# Mutations in an antibody Fv against a DUF2288 domain-containing protein

The target was a DUF2288 domain-containing protein from Cyanophyceae: MSNVRADLAEMVDVALWEWLSPHAARARVILVGANLDLVDVGVALTEDNTQLVQSWIEDGWLRHPTAEELTAWNANKEKEFTSLVVPPFVLVKIDPSSV

Starting Fv, numbered sequentially along each chain: VH: EVQLVESGGGLVQPGGSLRLSCAASGFTFSKDLMNWVRQAPGKGLEWVSWISLYGGIIYYADSVKGRFTISRDNAKNSLSLQMNSLRDEDTAVYYCARGRIILILNWIDVWGQGTTVTVSS VL: DIQMTQSPSSVSASVGDRVTITCRASQGIFLQLAWYQQKPGKAPKFLIYAASNLGSGVPSRFSGSGSGTDFTLTISSLQPEDFATYYCLQFDDFPWTFGGGTKVEIK

Folding the sequences together gives this model.
Amino acid sequence: MSNVRADLAEMVDVALWEWLSPHAARARVILVGANLDLVDVGVALTEDNTQLVQSWIEDGWLRHPTAEELTAWNANKEKEFTSLVVPPFVLVKIDPSSV
Amino acid sequence: EVQLVESGGGLVQPGGSLRLSCAASGFTFSKDLMNWVRQAPGKGLEWVSWISLYGGIIYYADSVKGRFTISRDNAKNSLSLQMNSLRDEDTAVYYCARGRIILILNWIDVWGQGTTVTVSS
Amino acid sequence: DIQMTQSPSSVSASVGDRVTITCRASQGIFLQLAWYQQKPGKAPKFLIYAASNLGSGVPSRFSGSGSGTDFTLTISSLQPEDFATYYCLQFDDFPWTFGGGTKVEIK
Repeated sequence: MSNVRADLAEMVDVALWEWLSPHAARARVILVGANLDLVDVGVALTEDNTQLVQSWIEDGWLRHPTAEELTAWNANKEKEFTSLVVPPFVLVKIDPSSV
Repeated sequence: EVQLVESGGGLVQPGGSLRLSCAASGFTFSKDLMNWVRQAPGKGLEWVSWISLYGGIIYYADSVKGRFTISRDNAKNSLSLQMNSLRDEDTAVYYCARGRIILILNWIDVWGQGTTVTVSS
Repeated sequence: DIQMTQSPSSVSASVGDRVTITCRASQGIFLQLAWYQQKPGKAPKFLIYAASNLGSGVPSRFSGSGSGTDFTLTISSLQPEDFATYYCLQFDDFPWTFGGGTKVEIK
């Protein structure tokens, strides 16, 4: 699956919250935990690896933003996120230093 | 100058096959997403397929899924569409189209001239 | 699938007229919409990306607006070369889907 992984790695980019918030309002933003590689999650979604994705959800490594997070980020629309689009979802990783 | 040139269109009977090609020049082909779009005579535009930079991720319109195969050869700067089990409704001009993505926003910016596929008895 | 409803389907106009074309999406698509111009027998030509950003070399009489579900293409003063069919295309979710087109005809 090197082509899938290679494609996704080239598509990782920085996005501002301003650009992500409409997708979050539609429950399309998935936060990726610190111990998961954004591209590994993208590969699992693209390849429809439902067991792996479900295990990550159950372990708390994949989740939607909380209401508190959305409130804070809507107040700071220039906040940057490392992101990867895997339609219809946008995968988002938070830089630990940018709370 | 940026160009996309399609070839391989022609007349084919229902159930037949054709392979379309698109030659790209004037840009770094391996850095761009690619599409096929078609237009039946007197009708509007219909998106057919999309392929990622290295061909690892592919999408098709439901009307062609299982019958058409998009592929790319980045070493040869070419895009292909293998069309099998052709039907009358596949009759159209087929366009090769370059996709762009910036900051999660997508669009198509460059179109080829099109190649005509006619499926008839 | 996201349906794009484009209106009107055709409009008769004179050189110098202001022409307005709308697209409506069946669900929110943020700014993931582009506009294209097509003349008979020719390939589509890119006009606008992300609802409002003009492509390089596109005349300033073209403008786009909207976000979410409702989008508008405006030609502020129609020129002879603008008689064509115009399409919107959404890029929010696969499959990419076009509007049905708006034919701008000489009156």

All structures and binding outcomes described here were computed predictions, not measurements.

1. The first mutant carried phenylalanine in place of heavy Leu105, in CDR-H3, and all told it was predicted to bind about as well as the starting design. Neither side chain kept a steady contact with the target. Light Phe30 gained a contact with target His23, to no evident benefit, and the starting design remained the current lead.

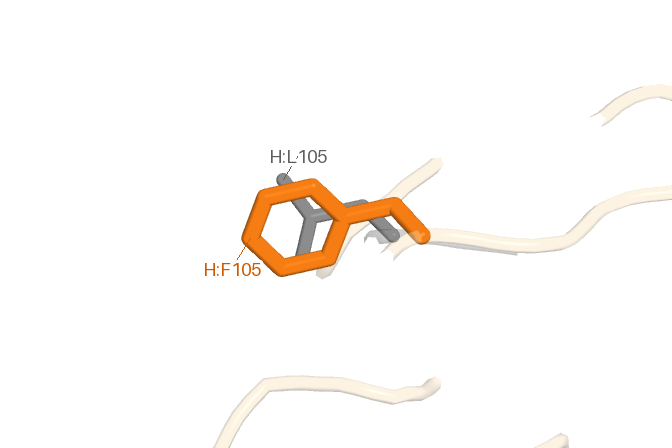
Phenylalanine (orange) in place of heavy Leu105 (gray), with no target residue (blue in other close-ups) near enough to draw. The close-ups each come from a single predicted structure, whose polar contacts are dashed; the text counts only contacts that most of the models share.

2. With serine in place of heavy Leu103, in CDR-H3, the modelled hold on the target was far firmer than the current lead's. Leucine had only rested against target Trp19. Serine kept that contact, hydrogen-bonded through its backbone to target Asp13, and bonded through its hydroxyl to the backbone of target Val14. A small polar residue apparently let the loop pair with this target strand. The mutant became the current lead.

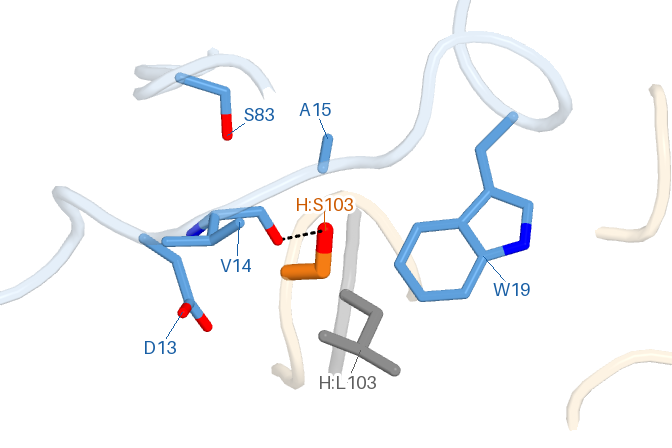
Serine in place of heavy Leu103, with target Asp13, Val14 and Trp19.

3. The binder bearing serine in place of light Phe30, in CDR-L1, was predicted to stick better than the current lead. The ring had lain against target Trp19 and Pro22, whereas serine touched target Pro22 and His23 and hydrogen-bonded to Arg26. The polar residues of this helix seemed better served by a hydroxyl than by an aromatic ring. The mutation was carried forward.

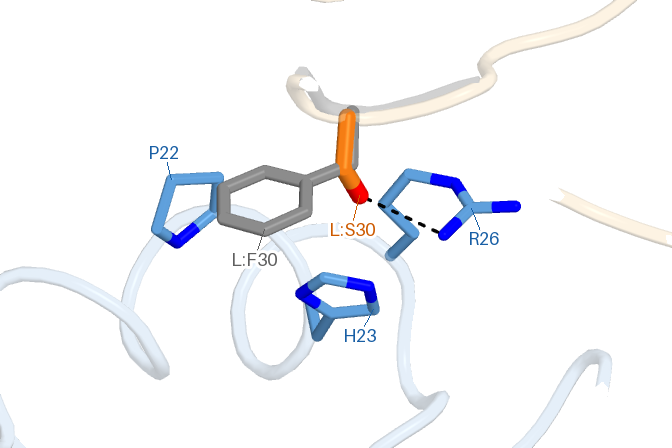
Serine in place of light Phe30, with target Pro22, His23 and Arg26, the old binder overlaid on the new pose.

4. Given isoleucine in place of light Asp93, in CDR-L3, the mutant was expected to fall short of the current lead. Aspartate had touched target Pro88, while isoleucine leaned on target Arg28. Heavy Tyr59 gained contact with target Pro87, and heavy Tyr54 lost target Glu10. Removing a negative charge near arginine may have been the cost, although the starting design's salt bridge from light Asp93 to target Arg28 was already absent in the current lead.

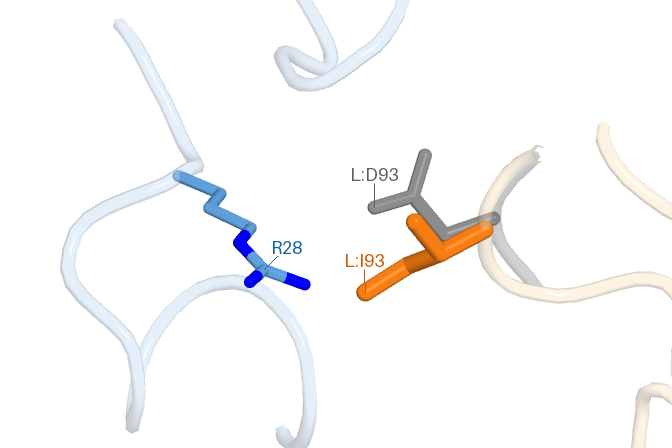
Isoleucine in place of light Asp93, with target Arg28, the old binder overlaid on the new pose.

5. For valine in place of heavy Gly56, in CDR-H2, the prediction was greatly reduced binding. The glycine backbone had hydrogen-bonded to target Asp7. The mutant could not be placed reliably on the target, so its contacts were unknown. Glycine allows backbone angles that are difficult for a β-branched residue, and the loop may have depended on them.

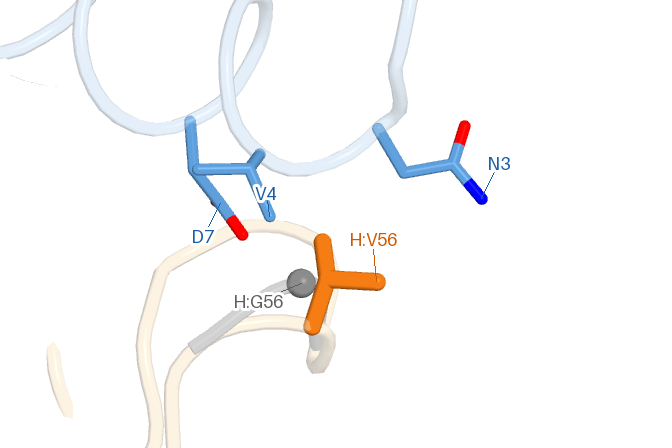
Valine in place of heavy Gly56, with target Asn3, Val4 and Asp7.

6. Phenylalanine in place of heavy Leu105, now tested alongside heavy Ser103 and light Ser30, raised predicted affinity over the current lead. Leucine still had no lasting contact, but the ring reached target Trp19. Heavy Ile101 also met target Met11, and light Gln32 touched and hydrogen-bonded to target His23. Since the same mutation had been neutral earlier, one or both serines probably made the aromatic contact possible. This mutant became the current lead.

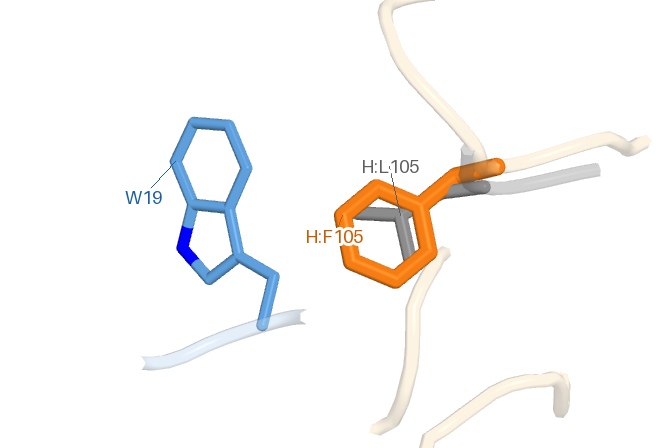
Phenylalanine in place of heavy Leu105, with target Trp19.

7. All told, the mutant with lysine in place of heavy Ile102, in CDR-H3, was computed to bind much like the current lead. Both side chains only grazed target Asp13, and lysine formed no salt bridge with it. Merely placing opposite charges near each other seemed insufficient, and the mutation was not kept.

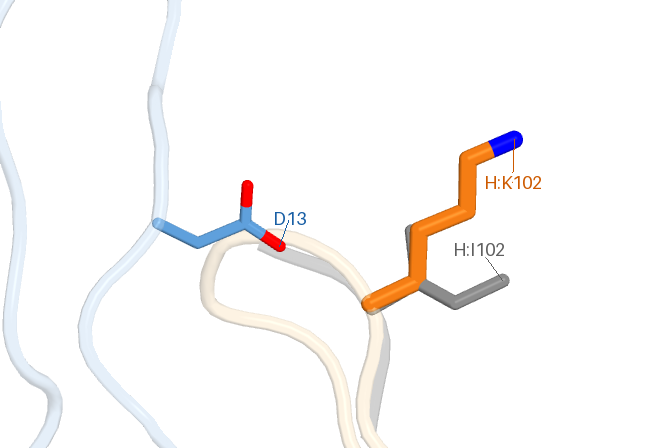
Lysine in place of heavy Ile102, with target Asp13.

8. With aspartate in place of heavy Leu53, in CDR-H2, the predicted hold was far looser than the current lead's. The leucine backbone had hydrogen-bonded to target Asp7. The mutant adopted a different pose, in which aspartate touched target His64 and bonded to its backbone. Repulsion from the acidic target residues Asp7 and Glu10 plausibly disfavored the original arrangement.

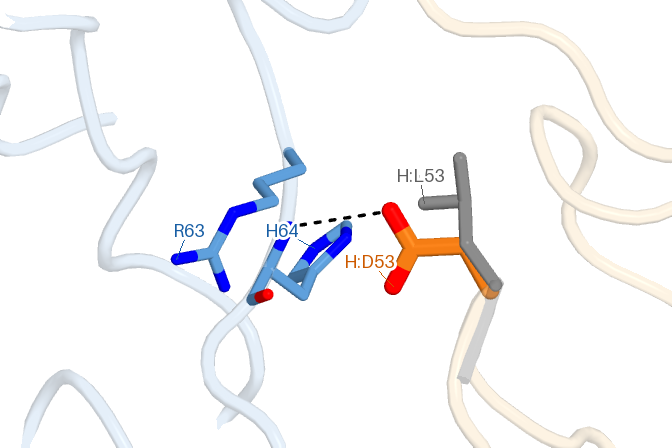
Aspartate in place of heavy Leu53, with target Arg63 and His64, the old binder overlaid on the new pose.

9. The binder bearing lysine in place of light Asp93 was predicted to stick less well than the current lead. The contact with target Pro88 disappeared, and lysine found no stable partner. Heavy Ile104 shifted from target Val90 to Val85, heavy Ile101 left target Met11, and light Ser30 lost its bond to the target His23 backbone. A positive charge was probably unwelcome near target Arg26 and Arg28.

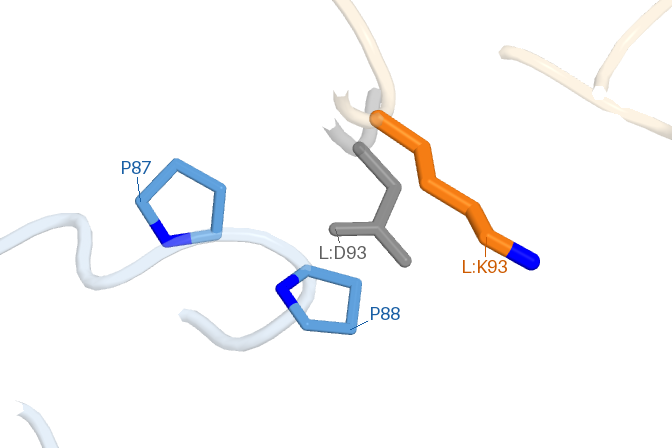
Lysine in place of light Asp93, with target Pro87 and Pro88.

10. Given glutamine in place of light Asp92, in CDR-L3, the mutant was expected to bind more weakly than the current lead. A salt bridge with target Arg26 gave way to a hydrogen bond to the target Pro88 backbone. Light Gly28 and Ser30 lost their bonds to that arginine, as did light Gln32 to target His23, though heavy Ile104 gained target Val85. The carboxylate may have held the arginine in position for CDR-L1.

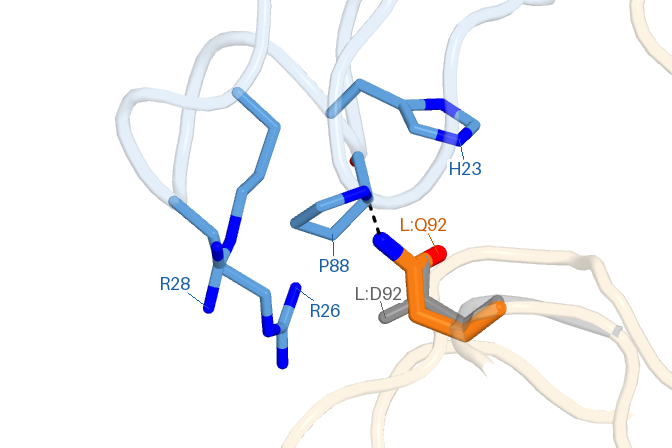
Glutamine in place of light Asp92, with target His23, Arg26, Arg28 and Pro88.

11. For glycine in place of light Asp92, the prediction was reduced binding relative to the current lead. Glycine merely brushed target Pro87 and Pro88. The salt bridge vanished, together with the same CDR-L1 hydrogen bonds. That two such different replacements shared these losses pointed to the missing charge as the likely cause.

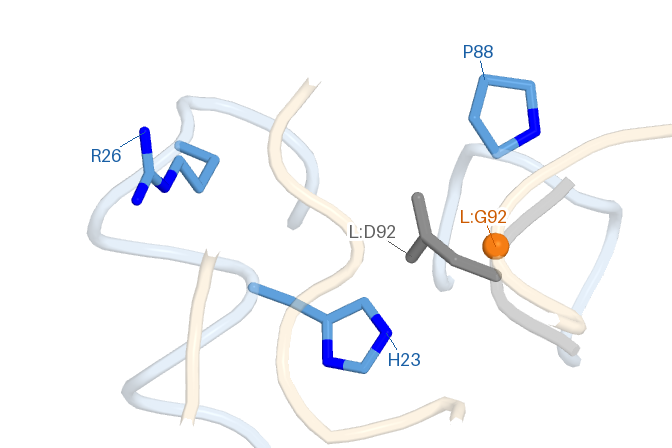
Glycine in place of light Asp92, with target His23, Arg26 and Pro88.

12. Valine in place of heavy Ser103 lowered predicted affinity far below that of the current lead. It lay against target Asp13, Ala15 and Trp19 but made none of serine's hydrogen bonds to the strand. Heavy Ile104 gained target Val85, while heavy Ile101 lost target Met11 and light Gln32 lost its bond to target His23. As with leucine, nonpolar contact seemed a poor substitute for hydrogen bonding here.

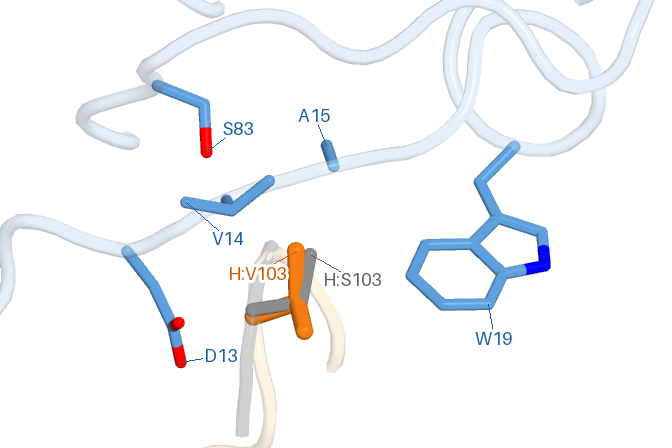
Valine in place of heavy Ser103, with target Asp13, Val14, Ala15 and Trp19.

13. Overall, the mutant with alanine in place of light Gly28, in CDR-L1, was modelled as binding about as strongly as the current lead. Its backbone still hydrogen-bonded to target Arg26, and alanine also nestled against that residue, while heavy Ile101 lost target Met11. There appeared to be room for a methyl group but no net reward, so glycine stayed.

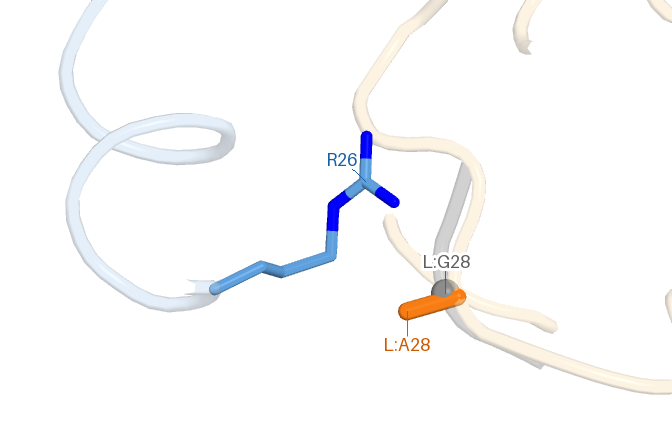
Alanine in place of light Gly28, with target Arg26.

14. With tyrosine in place of light Asp93, the computed hold was looser than the current lead's. Tyrosine kept target Pro88 and added Arg28, which also formed a salt bridge with light Asp92. However, heavy Ile101 lost target Met11, heavy Ile104 traded target Val90 for Val85, and light Ser30 lost its bond to the target His23 backbone. Aliphatic, basic and aromatic replacements had all fallen short, suggesting a preference for a small acidic residue.

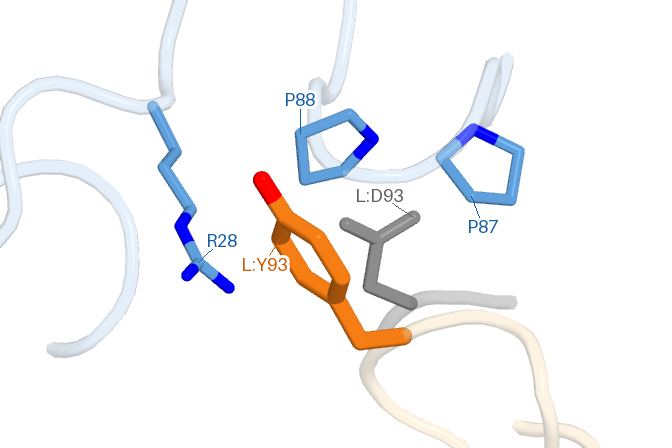
Tyrosine in place of light Asp93, with target Arg28, Pro87 and Pro88.

15. The binder bearing leucine in place of light Gln32, in CDR-L1, was predicted to stick about as well as the current lead. Leucine stayed against target His23 but could not reproduce glutamine's hydrogen bond to it. That bond therefore seemed to contribute little, perhaps because water could replace it. Glutamine was retained.

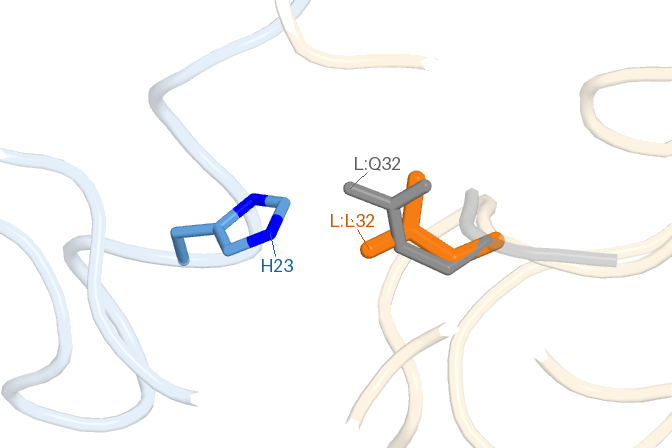
Leucine in place of light Gln32, with target His23.

16. Given proline in place of heavy Gly56, the mutant was expected to fall far short of the current lead. Proline, which has no backbone amide hydrogen, lost the bond to target Asp7 and touched target Thr46 instead. Heavy Tyr54 let go of target Asn3, and light Ser30 of the target His23 backbone, though heavy Ile104 gained target Val85. Together with the valine mutant, this suggested that the loop needed glycine's small size or backbone freedom.

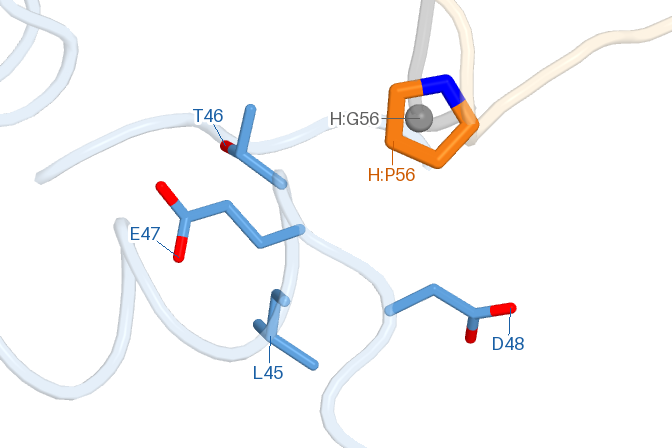
Proline in place of heavy Gly56, with target Leu45, Thr46, Glu47 and Asp48, the old binder overlaid on the new pose.

The best design overall was mutant 6, predicted to bind far better than the starting Fv. It combined serine in place of heavy Leu103, serine in place of light Phe30 and phenylalanine in place of heavy Leu105.

Its sequence was: VH: EVQLVESGGGLVQPGGSLRLSCAASGFTFSKDLMNWVRQAPGKGLEWVSWISLYGGIIYYADSVKGRFTISRDNAKNSLSLQMNSLRDEDTAVYYCARGRIISIFNWIDVWGQGTTVTVSS VL: DIQMTQSPSSVSASVGDRVTITCRASQGISLQLAWYQQKPGKAPKFLIYAASNLGSGVPSRFSGSGSGTDFTLTISSLQPEDFATYYCLQFDDFPWTFGGGTKVEIK

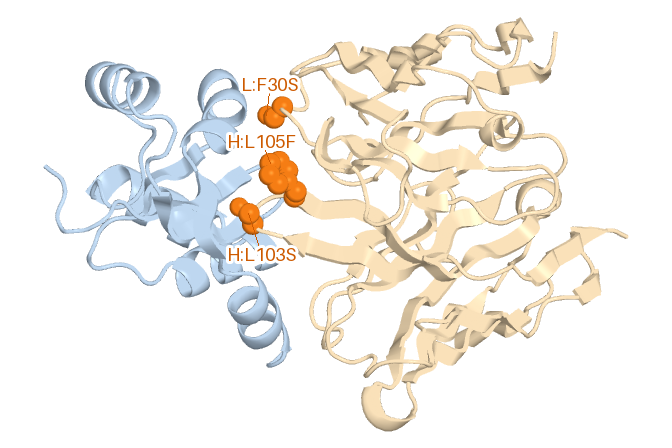
The whole final complex, with the target pale blue, the binder pale orange and the side chains that differ from the start as orange spheres.

In the heavy chain, the predictions favored serine at 103, hydrogen-bonded to the target strand at Asp13 and Val14, over nonpolar leucine or valine. With both new serines present, they also favored an aromatic ring at heavy 105 against target Trp19. CDR-H2 held target Asp7 largely through backbone hydrogen bonds, and it fared best with glycine at heavy 56 and leucine rather than an acid at heavy 53.

In the light chain, the predictions favored a small polar residue at 30, facing target His23 and Arg26, and aspartates at light 92 and 93, near target Arg26 and Arg28. The mutations tried at light 28, light 32 and heavy 102 made little difference. The changes to avoid were those that removed either light-chain aspartate, constrained CDR-H2 or added negative charge beside target Asp7, or traded the hydrogen bonds to the target strand for nonpolar contact.